# Side-chain chemistry of a minibinder against a DUF5615 family PIN-like protein

The site on this bacterial DUF5615 family PIN-like protein posed a mixed chemical problem. Exposed hydrophobic side chains lay beside several arginines, so a binder had to cover nonpolar surface while leaving the neighbouring charges paired or solvated. An 83-residue minibinder was varied against it. All structures and binding outcomes were computed predictions, with no affinity measurements behind them.

Target sequence: MRFLLDESADARLGFHMRSLGHDVAAIAVDFPASLADPEVLAIAHREHRILITDDRHFGELVFVRLHPHSSVIYLRLGKHAELPTKIGRLDHVLTHFADRLDQFLVVTRERVRVGGLAEE

Starting binder sequence: SLLEFNQRRHRSIARKVRNPKFPVAEGTAEFRSLQADLEVLFKNLWAAEDAYPDDDPDVQAALDGGEDLAMSFSRVFRRVLRQ

Predicted structure:
């Protein structure tokens, strides 16, 4: 699958996802510095990538400001979450929500909540 | 508390989103007002998130509620535009 790793997200998730055979682009590595959140979302939309992020502002962009991309995995795990927790929640999403990855997923420690659909 | 002040705003927005007669067409003053209320709701939610511990159950419930409300807003607006 094709992913875009936001600068806010743990870069070690990129290594994990690539080790599973996924195509992962990373904002911190593959793009100019200082991209604003709307620019990141536009890149994910244009390149047909699922955005992985810890940045709380993407939900507002998609659901309130109605930006056209909604394929997002938003990790709201708390500032003290350790890497095994992040990997475990991401693996859980990819295993049990594989048919919903075109939607905005809010991922907390206890559950996954499914939002809207990606705009074409 | 910060969360208590924001709860009135949440309930007001929720009533409008659930009202089948609410005019949510893009460009209306009513749509823009509702959108602005949601932006303020999130600003206040994020201030609460910053002010309290990460695992505060009231803050987590409020974040969940705000996210769900924004999703409902998006669903109503996108459906109206596609008709």
């Amino acid at each position: 699958m094709r992913f875009l790793l936001d600068e806010s997200a743990d870069a070690r998730l990129g290594f994990h996802m690539r080790s599973l055979g996924h195509d992962v682009a990373a904002i911190a590595v593959d793009f100019p510095a200082s991209l604003a959140d709307p620019e990141v979302l536009a890149i994910a939309h244009r390149e047909h990538r699922i955005l992985i992020t810890d940045d709380r502002h993407f939900g507002e962009l998609v659901f309130v400001r109605l930006h056209p991309h909604s394929s997002v995995i938003y990790l709201r795990l708390g500032k003290h979450a350790e890497l095994p927790t992040k990997i475990g929640r991401l693996d859980h999403v990819l295993t049990h929500f594989a048919d919903r990855l075109d939607q905005f997923l809010v991922v907390t420690r206890e559950r996954v909540r499914v939002g809207g659909l990606a705009e074409e | 508390s910060l969360l208590e002040f924001n709860q009135r705003r949440h309930r007001s927005i929720a009533r409008k989103v659930r009202n089948p007669k609410f005019p949510v067409a893009e460009g209306t003053a009513e749509f823009r007002s509702l959108q602005a209320d949601l932006e303020v709701l999130f600003k206040n939610l994020w201030a609460a998130e910053d002010a309290y511990p990460d695992d505060d159950p009231d803050v987590q419930a409020a974040l969940d509620g705000g996210e769900d409300l924004a999703m409902s807003f998006s669903r109503v607006f996108r459906r109206v535009l596609r008709q």

In the starting model, binder helix 2 placed Leu38 and Phe42 against target Val64, and Trp46, Glu49 and Asp50 against target Arg56. Helix 3 ran from target Arg76 and Arg113 to the patch formed by target Phe63, Val64 and Leu66. Each mutant was made from, and compared with, the best design up to that point, called the reference.

## Helix 3 over the hydrophobic patch

The Asp54Leu/Phe73Leu/Phe77Pro mutant was predicted to bind far more weakly than the starting design, and no reliable complex emerged. In the binder, loop residue Asp54 had hydrogen-bonded to the backbone of target Lys79, Phe73 had rested on target Val64, and Phe77 had grazed target Leu66. A leucine side chain cannot hydrogen-bond, and proline may have distorted helix 3, but these effects were not separated.

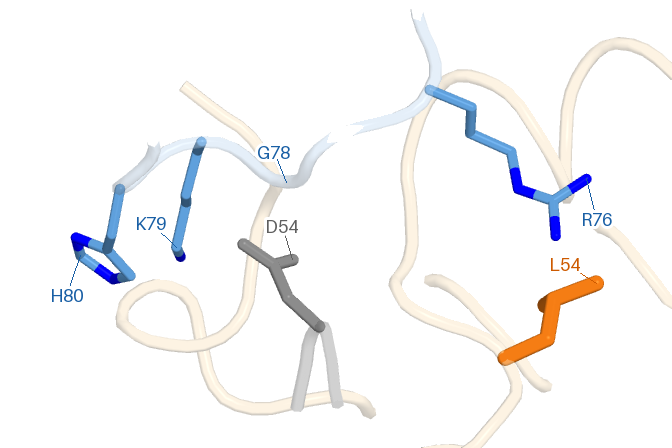
Asp54Leu, overlaid on the reference pose near target Arg76, Gly78, Lys79 and His80, with the old side chain gray, the new one orange and target residues blue. The close-ups each come from a single predicted structure, whose polar contacts are dashed; the text follows the consensus of the predictions, so the two can differ.

With Ala70Arg/Phe77Met, predicted binding was stronger. Binder Ala70 had scarcely reached target Phe63 and Val64, whereas arginine lay against both and against Gly59, plausibly using its aliphatic stem. Binder Met77 only brushed target Leu66, as phenylalanine had. Elsewhere, binder Phe42 and Trp46 lost contact with target Val64 and Glu60, respectively. Neither mutation could be credited alone, and both were carried into the new reference.

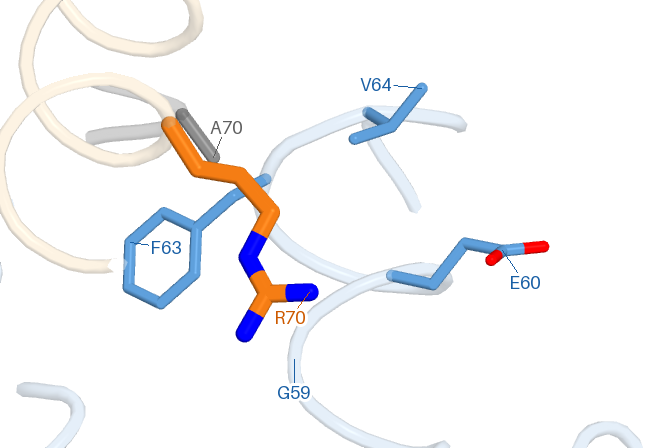
Ala70Arg beside target Gly59, Glu60, Phe63 and Val64.

Phe73Lys/Ser74Ala made predicted binding much weaker and left the binder's placement uncertain. Binder Phe73 and Ser74 had contacted target Val64 and Phe63, respectively. Bringing a charged lysine to this nonpolar patch probably carried a desolvation cost, although removal of the serine hydroxyl may also have mattered.

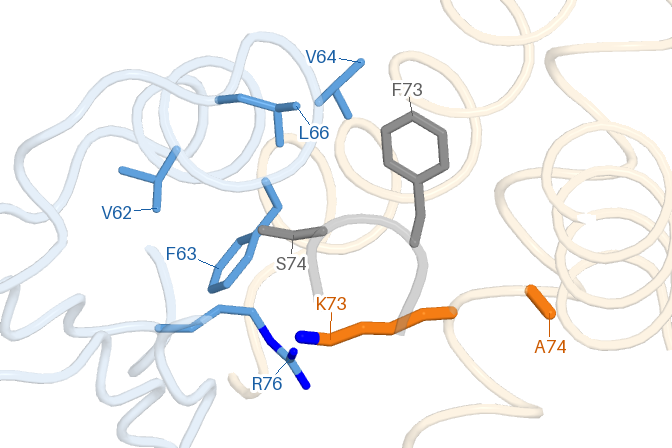
Phe73Lys/Ser74Ala, overlaid on the reference pose, with target Val62, Phe63, Val64, Leu66 and Arg76.

Asp50Glu/Ser74Ala/Arg78Ala was predicted to bind far worse, without a dependable pose. Binder Asp50 had formed a salt bridge with target Arg56, and Ser74 had touched target Phe63. Binder Arg78 had hydrogen-bonded to the target backbone at Val62 and His67 while leaning on Leu66 and Ala118. Glutamate retained the charge at position 50, but alanine could supply neither the reach nor the donors of arginine, a likely contributor to the loss.

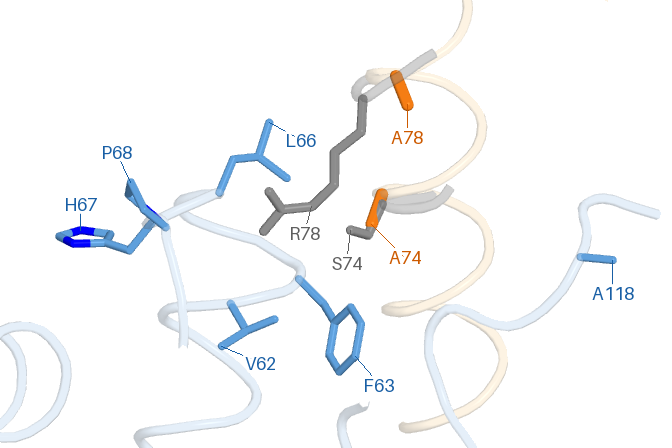
Arg78Ala and Ser74Ala with target Val62, Phe63, Leu66, His67, Pro68 and Ala118.

For Gln60Glu/Arg70Tyr, predicted binding was essentially unchanged. Binder residue 60 exchanged its hydrogen bond to target Arg76 for a salt bridge, and Tyr70 covered target Gly59, Phe63 and Val64 as arginine had. Among other adjustments, binder Asp55 paired with target Arg109, while binder Arg82 lost its bond to the backbone of target Ala118. The new ion pairs brought no net advantage, and the reference was retained.

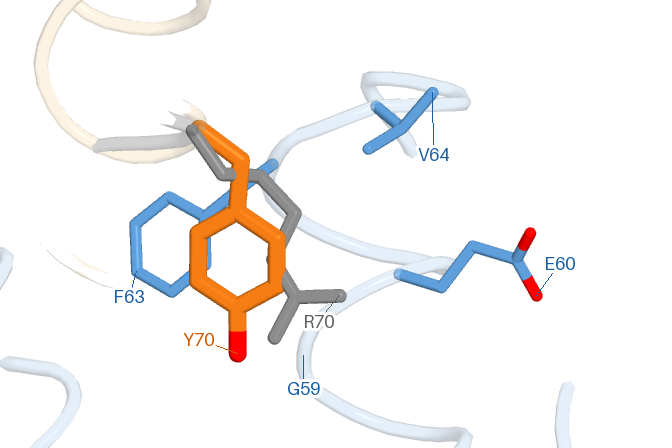
Arg70Tyr beside target Gly59, Glu60, Phe63 and Val64.

## The polar borders of the patch

The Glu49Phe/Arg82His mutant was predicted to bind much more weakly and could not be placed with confidence. Binder Glu49 had paired with target Arg56. Binder Arg82, at the end of helix 3, had hydrogen-bonded to the backbone of target Ala118 and Glu119. Phenylalanine removed a complementary charge and histidine shortened a donor side chain, so either could have contributed.

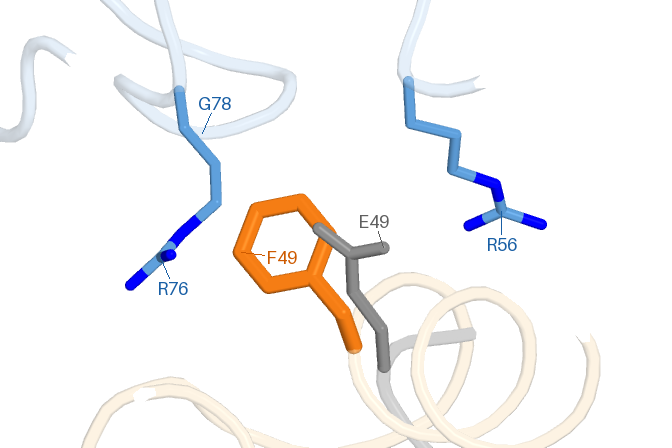
Glu49Phe, overlaid on the reference pose, with target Arg56, Arg76 and Gly78.

Asp68Gln/Arg78Tyr weakened predicted binding. Binder Gln68 still touched target Arg113 but could not form the salt bridge, and that arginine also lost its salt bridge to binder Glu67 and its hydrogen bond to the backbone of binder Asp64. Binder Tyr78 bonded to the target backbone at Leu66 instead of Val62 and His67. Its packing against target Leu66, Leu117 and Ala118 apparently did not offset the polar losses.

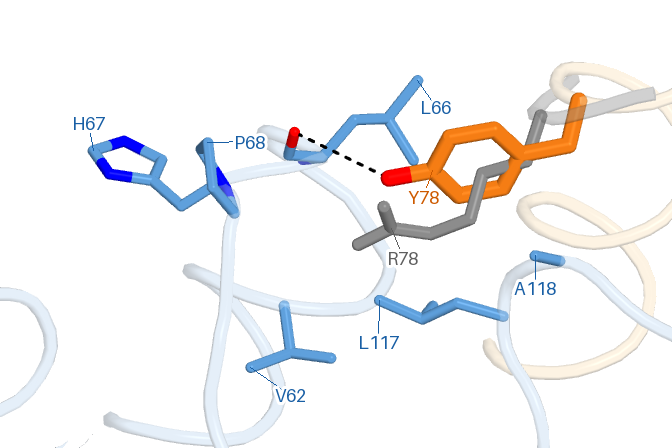
Arg78Tyr among target Val62, Leu66, His67, Pro68, Leu117 and Ala118.

With Glu39Gly/Phe73Thr/Met77Gln, predicted binding was far weaker, and the pose shifted. Binder residue 39 lost its salt bridge to target Arg65, and the small Thr73 no longer covered target Val64. Binder Gln77 gained hydrogen bonds to the backbone of target Leu66 and His67, but binder Arg78 lost its hold on target Val62, Leu66 and His67. Glycine may also have loosened helix 2.

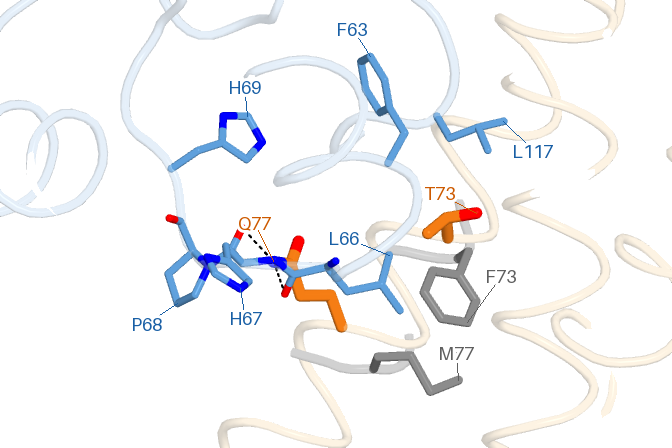
Met77Gln and Phe73Thr, with the old binder overlaid on the new pose, near target Phe63, Leu66, His67, Pro68, His69 and Leu117.

Glu39Lys/Arg70Val was predicted to bind worse. Binder Glu39 had been close to both target Arg65 and the like-charged target Glu60. Lysine contacted target Val64 but turned the Arg65 salt bridge into a probable repulsion. Binder Val70 still met target Phe63 and Val64, though no longer Gly59, and its branched side chain may have suited the helix poorly.

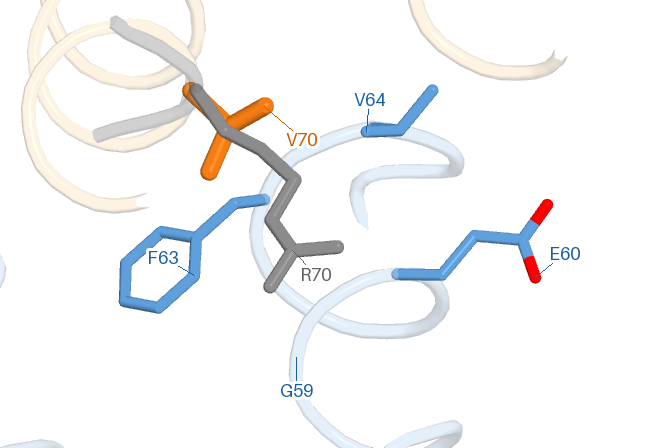
Arg70Val beside target Gly59, Glu60, Phe63 and Val64.

Arg70Lys/Ser74Asn gave much weaker predicted binding. Binder Lys70 stayed on target Phe63 and Val64 but lost Gly59, while Asn74 kept the contact with target Phe63 and added a hydrogen bond to the backbone of target Val62. Farther away, binder Asp64 and Arg82 lost hydrogen bonds to target Arg113 and Ala118, respectively. These modest changes did not readily explain so large a decline.

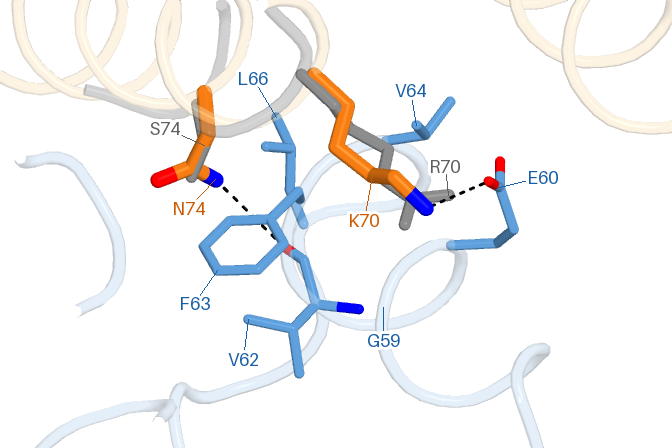
Arg70Lys/Ser74Asn with target Gly59, Glu60, Val62, Phe63, Val64 and Leu66.

## The target's arginines and C-terminal tail

The Glu49Lys/Asp68Arg/Met71Leu mutant was predicted to bind far worse, with no trustworthy arrangement of the chains. Binder Glu49 and Asp68 had paired with target Arg56 and Arg113, respectively, so both charge reversals probably replaced attraction with repulsion. Binder Met71 had lain against target Phe63, Val114 and Gly115, and the effect of leucine there could not be distinguished.

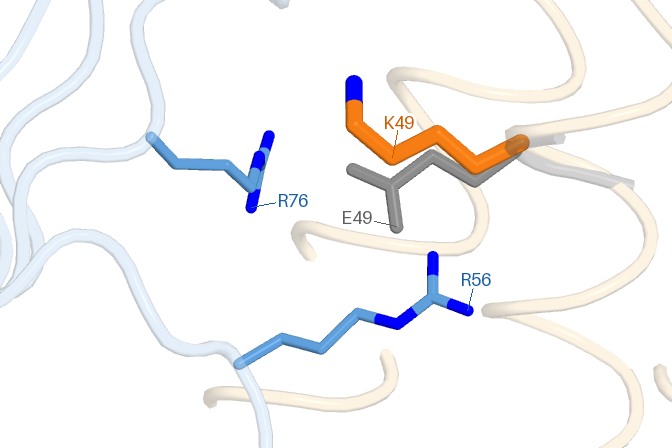
Glu49Lys, overlaid on the reference pose, with target Arg56 and Arg76.

For Leu38Met/Glu49Val, predicted binding was much weaker and the pose was unresolved. Methionine kept binder position 38, which had contacted target Val64, hydrophobic, whereas valine removed a carboxylate that had paired with target Arg56. Aromatic, basic and aliphatic replacements of binder Glu49 had all accompanied large losses. This suggested that its charge mattered, although it was never mutated alone.

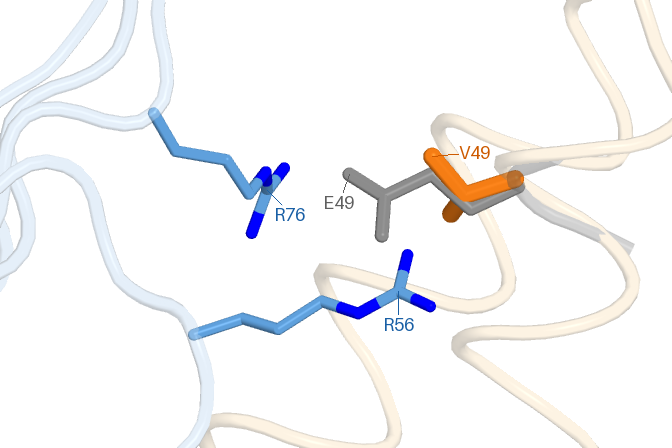
Glu49Val, overlaid on the reference pose, with target Arg56 and Arg76.

Asp64Glu/Met77Phe/Arg78Pro was predicted to bind far more weakly and yielded no reliable complex. Binder Asp64 had bridged target Arg76, Arg111 and Arg113, a geometry that an extra methylene might have upset. Phe77 restored the starting binder residue near target Leu66. Proline removed the side chain that had bonded to target Val62 and His67 and, lacking an amide hydrogen, probably disturbed helix 3.

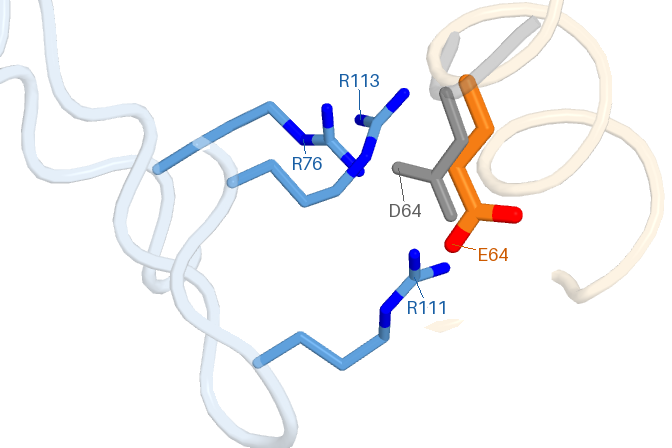
Asp64Glu, overlaid on the reference pose, with target Arg76, Arg111 and Arg113.

Gln60Glu/Arg78Ile/Arg82Tyr greatly weakened predicted binding. Binder Glu60 paired with target Arg76, but Ile78 only skimmed target Leu66, and Tyr82 made no lasting contact where arginine had held the target's tail. Binder Asp64 and Glu67 also lost their salt bridges to target Arg113. Because Gln60Glu had been tolerated earlier, the lost arginines and their bonds to the target backbone were the likelier cause.

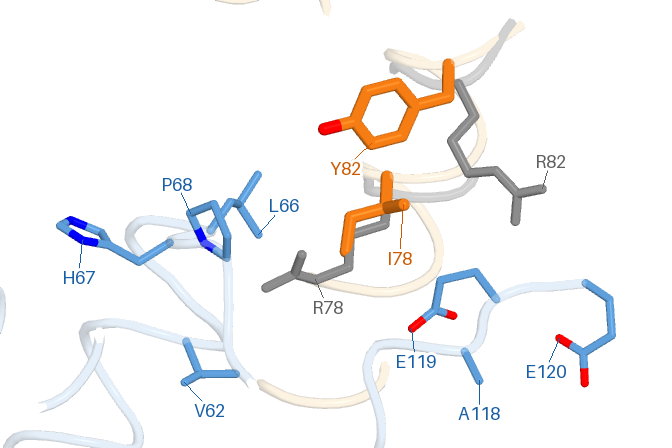
Arg78Ile and Arg82Tyr with target Val62, Leu66, His67, Pro68, Ala118, Glu119 and Glu120.

## Along helices 2 and 3

The Glu30Leu/Arg70Ala/Met77Phe mutant was predicted to bind more tightly and became the reference. Binder Ala70 gave up most of the arginine's packing, but Phe77 settled against target Leu66, and binder Phe42 and Trp46 regained target Val64 and Glu60. Positions 70 and 77 had thereby reverted, leaving Glu30Leu as the only difference from the start. Neither residue at binder position 30 steadily touched the target, so direct contacts did not explain its contribution. Leucine may have stabilized helix 2.

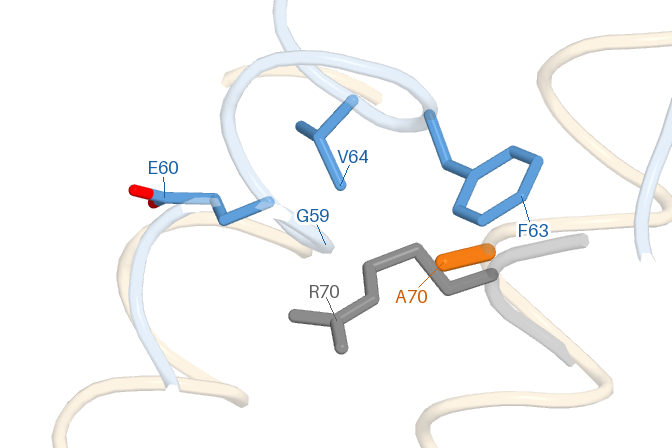
Arg70Ala beside target Gly59, Glu60, Phe63 and Val64.

With Leu38Met/Gln60Met/Leu63Phe, predicted binding was weaker than for this new reference. Binder Met38 remained on target Val64, and binder Met60 and Phe63 both lay against target Arg76. The evident loss was the hydrogen bond from binder Gln60 to that arginine. Nonpolar packing may have been a poor substitute, although the altered shapes at positions 38 and 63 could also have contributed.

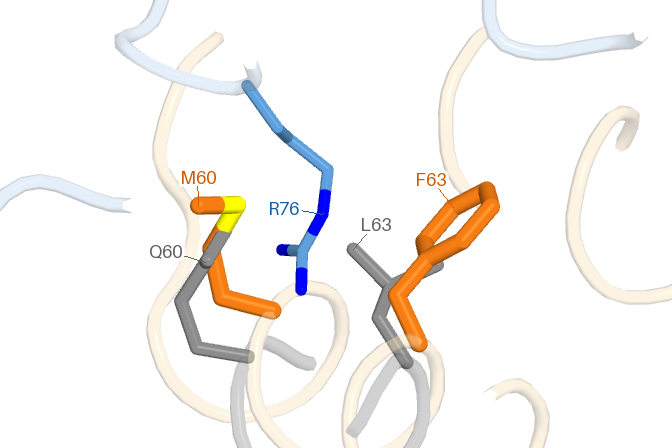
Leu63Phe and Gln60Met around target Arg76.

Glu39Gln/Glu67Asp/Asp68Pro was predicted to bind much worse, and its position on the target was uncertain. Binder Glu39 had paired with target Arg65, Glu67 with target Arg76 and Arg113, and Asp68 with target Arg113. Shortening one acid and replacing its neighbour with a helix-breaking proline probably disrupted the acidic face of helix 3.

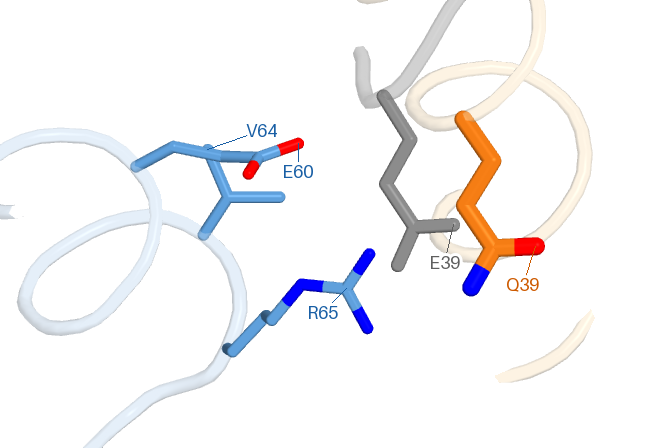
Glu39Gln, overlaid on the reference pose, with target Glu60, Val64 and Arg65.

Glu39Gln/Leu63Thr left predicted binding about the same and was not carried forward. Binder Gln39 stayed against target Arg65 without a salt bridge, and Thr63 touched target Arg76 as leucine had. The Arg65 ion pair thus appeared dispensable here, which pointed to the helix 3 mutations as the source of the preceding mutant's loss.

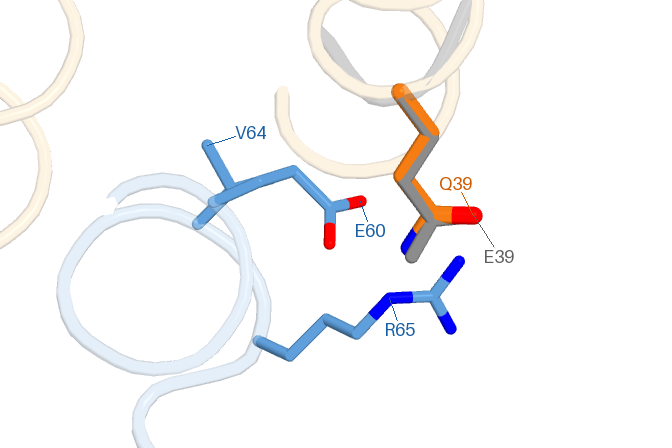
Glu39Gln with target Glu60, Val64 and Arg65.

## The interface as a whole

The best design overall was the starting binder with Glu30Leu alone, and it was predicted to bind better than the start. Its interface was modelled with confidence and included additional salt bridges from binder Asp64 to target Arg111 and from binder Arg82 to target Glu119.

Final binder sequence: SLLEFNQRRHRSIARKVRNPKFPVAEGTALFRSLQADLEVLFKNLWAAEDAYPDDDPDVQAALDGGEDLAMSFSRVFRRVLRQ

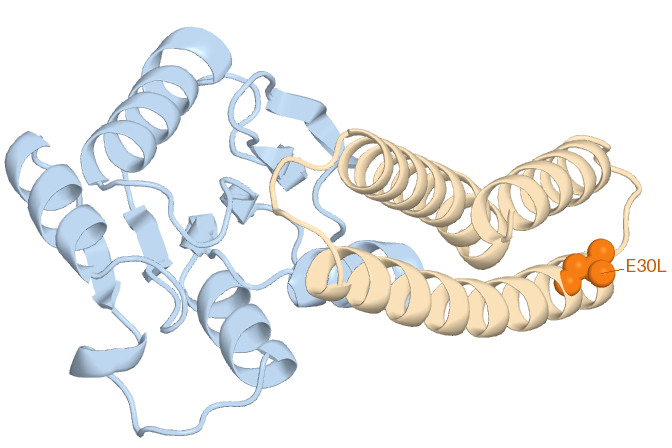
The final complex, with the target pale blue, the binder pale orange and the Glu30Leu side chain as orange spheres.

The predictions favored acids at binder positions 49 and 50 facing target Arg56, and at 64, 67 and 68 facing the cluster of target Arg76, Arg111 and Arg113, supported by a hydrogen-bond acceptor at binder position 60. Over target Phe63, Val64 and Leu66, they favored a nonpolar face of binder Leu38, Phe42, Met71, Phe73 and Phe77, with Trp46 nearby and serine kept at 74. Long arginines at binder positions 78 and 82 suited the target's exposed backbone and acidic tail.

Binder positions 39, 63 and 70 accepted some substitutions, and leucine was preferred to glutamate at the noncontacting position 30. Most other preferences were inferred from combined mutations. With that limit, the predictions argued against positive charges opposite the target's arginines, lysine or threonine at binder position 73, removal of binder Glu49 or Arg78, and proline within helix 3.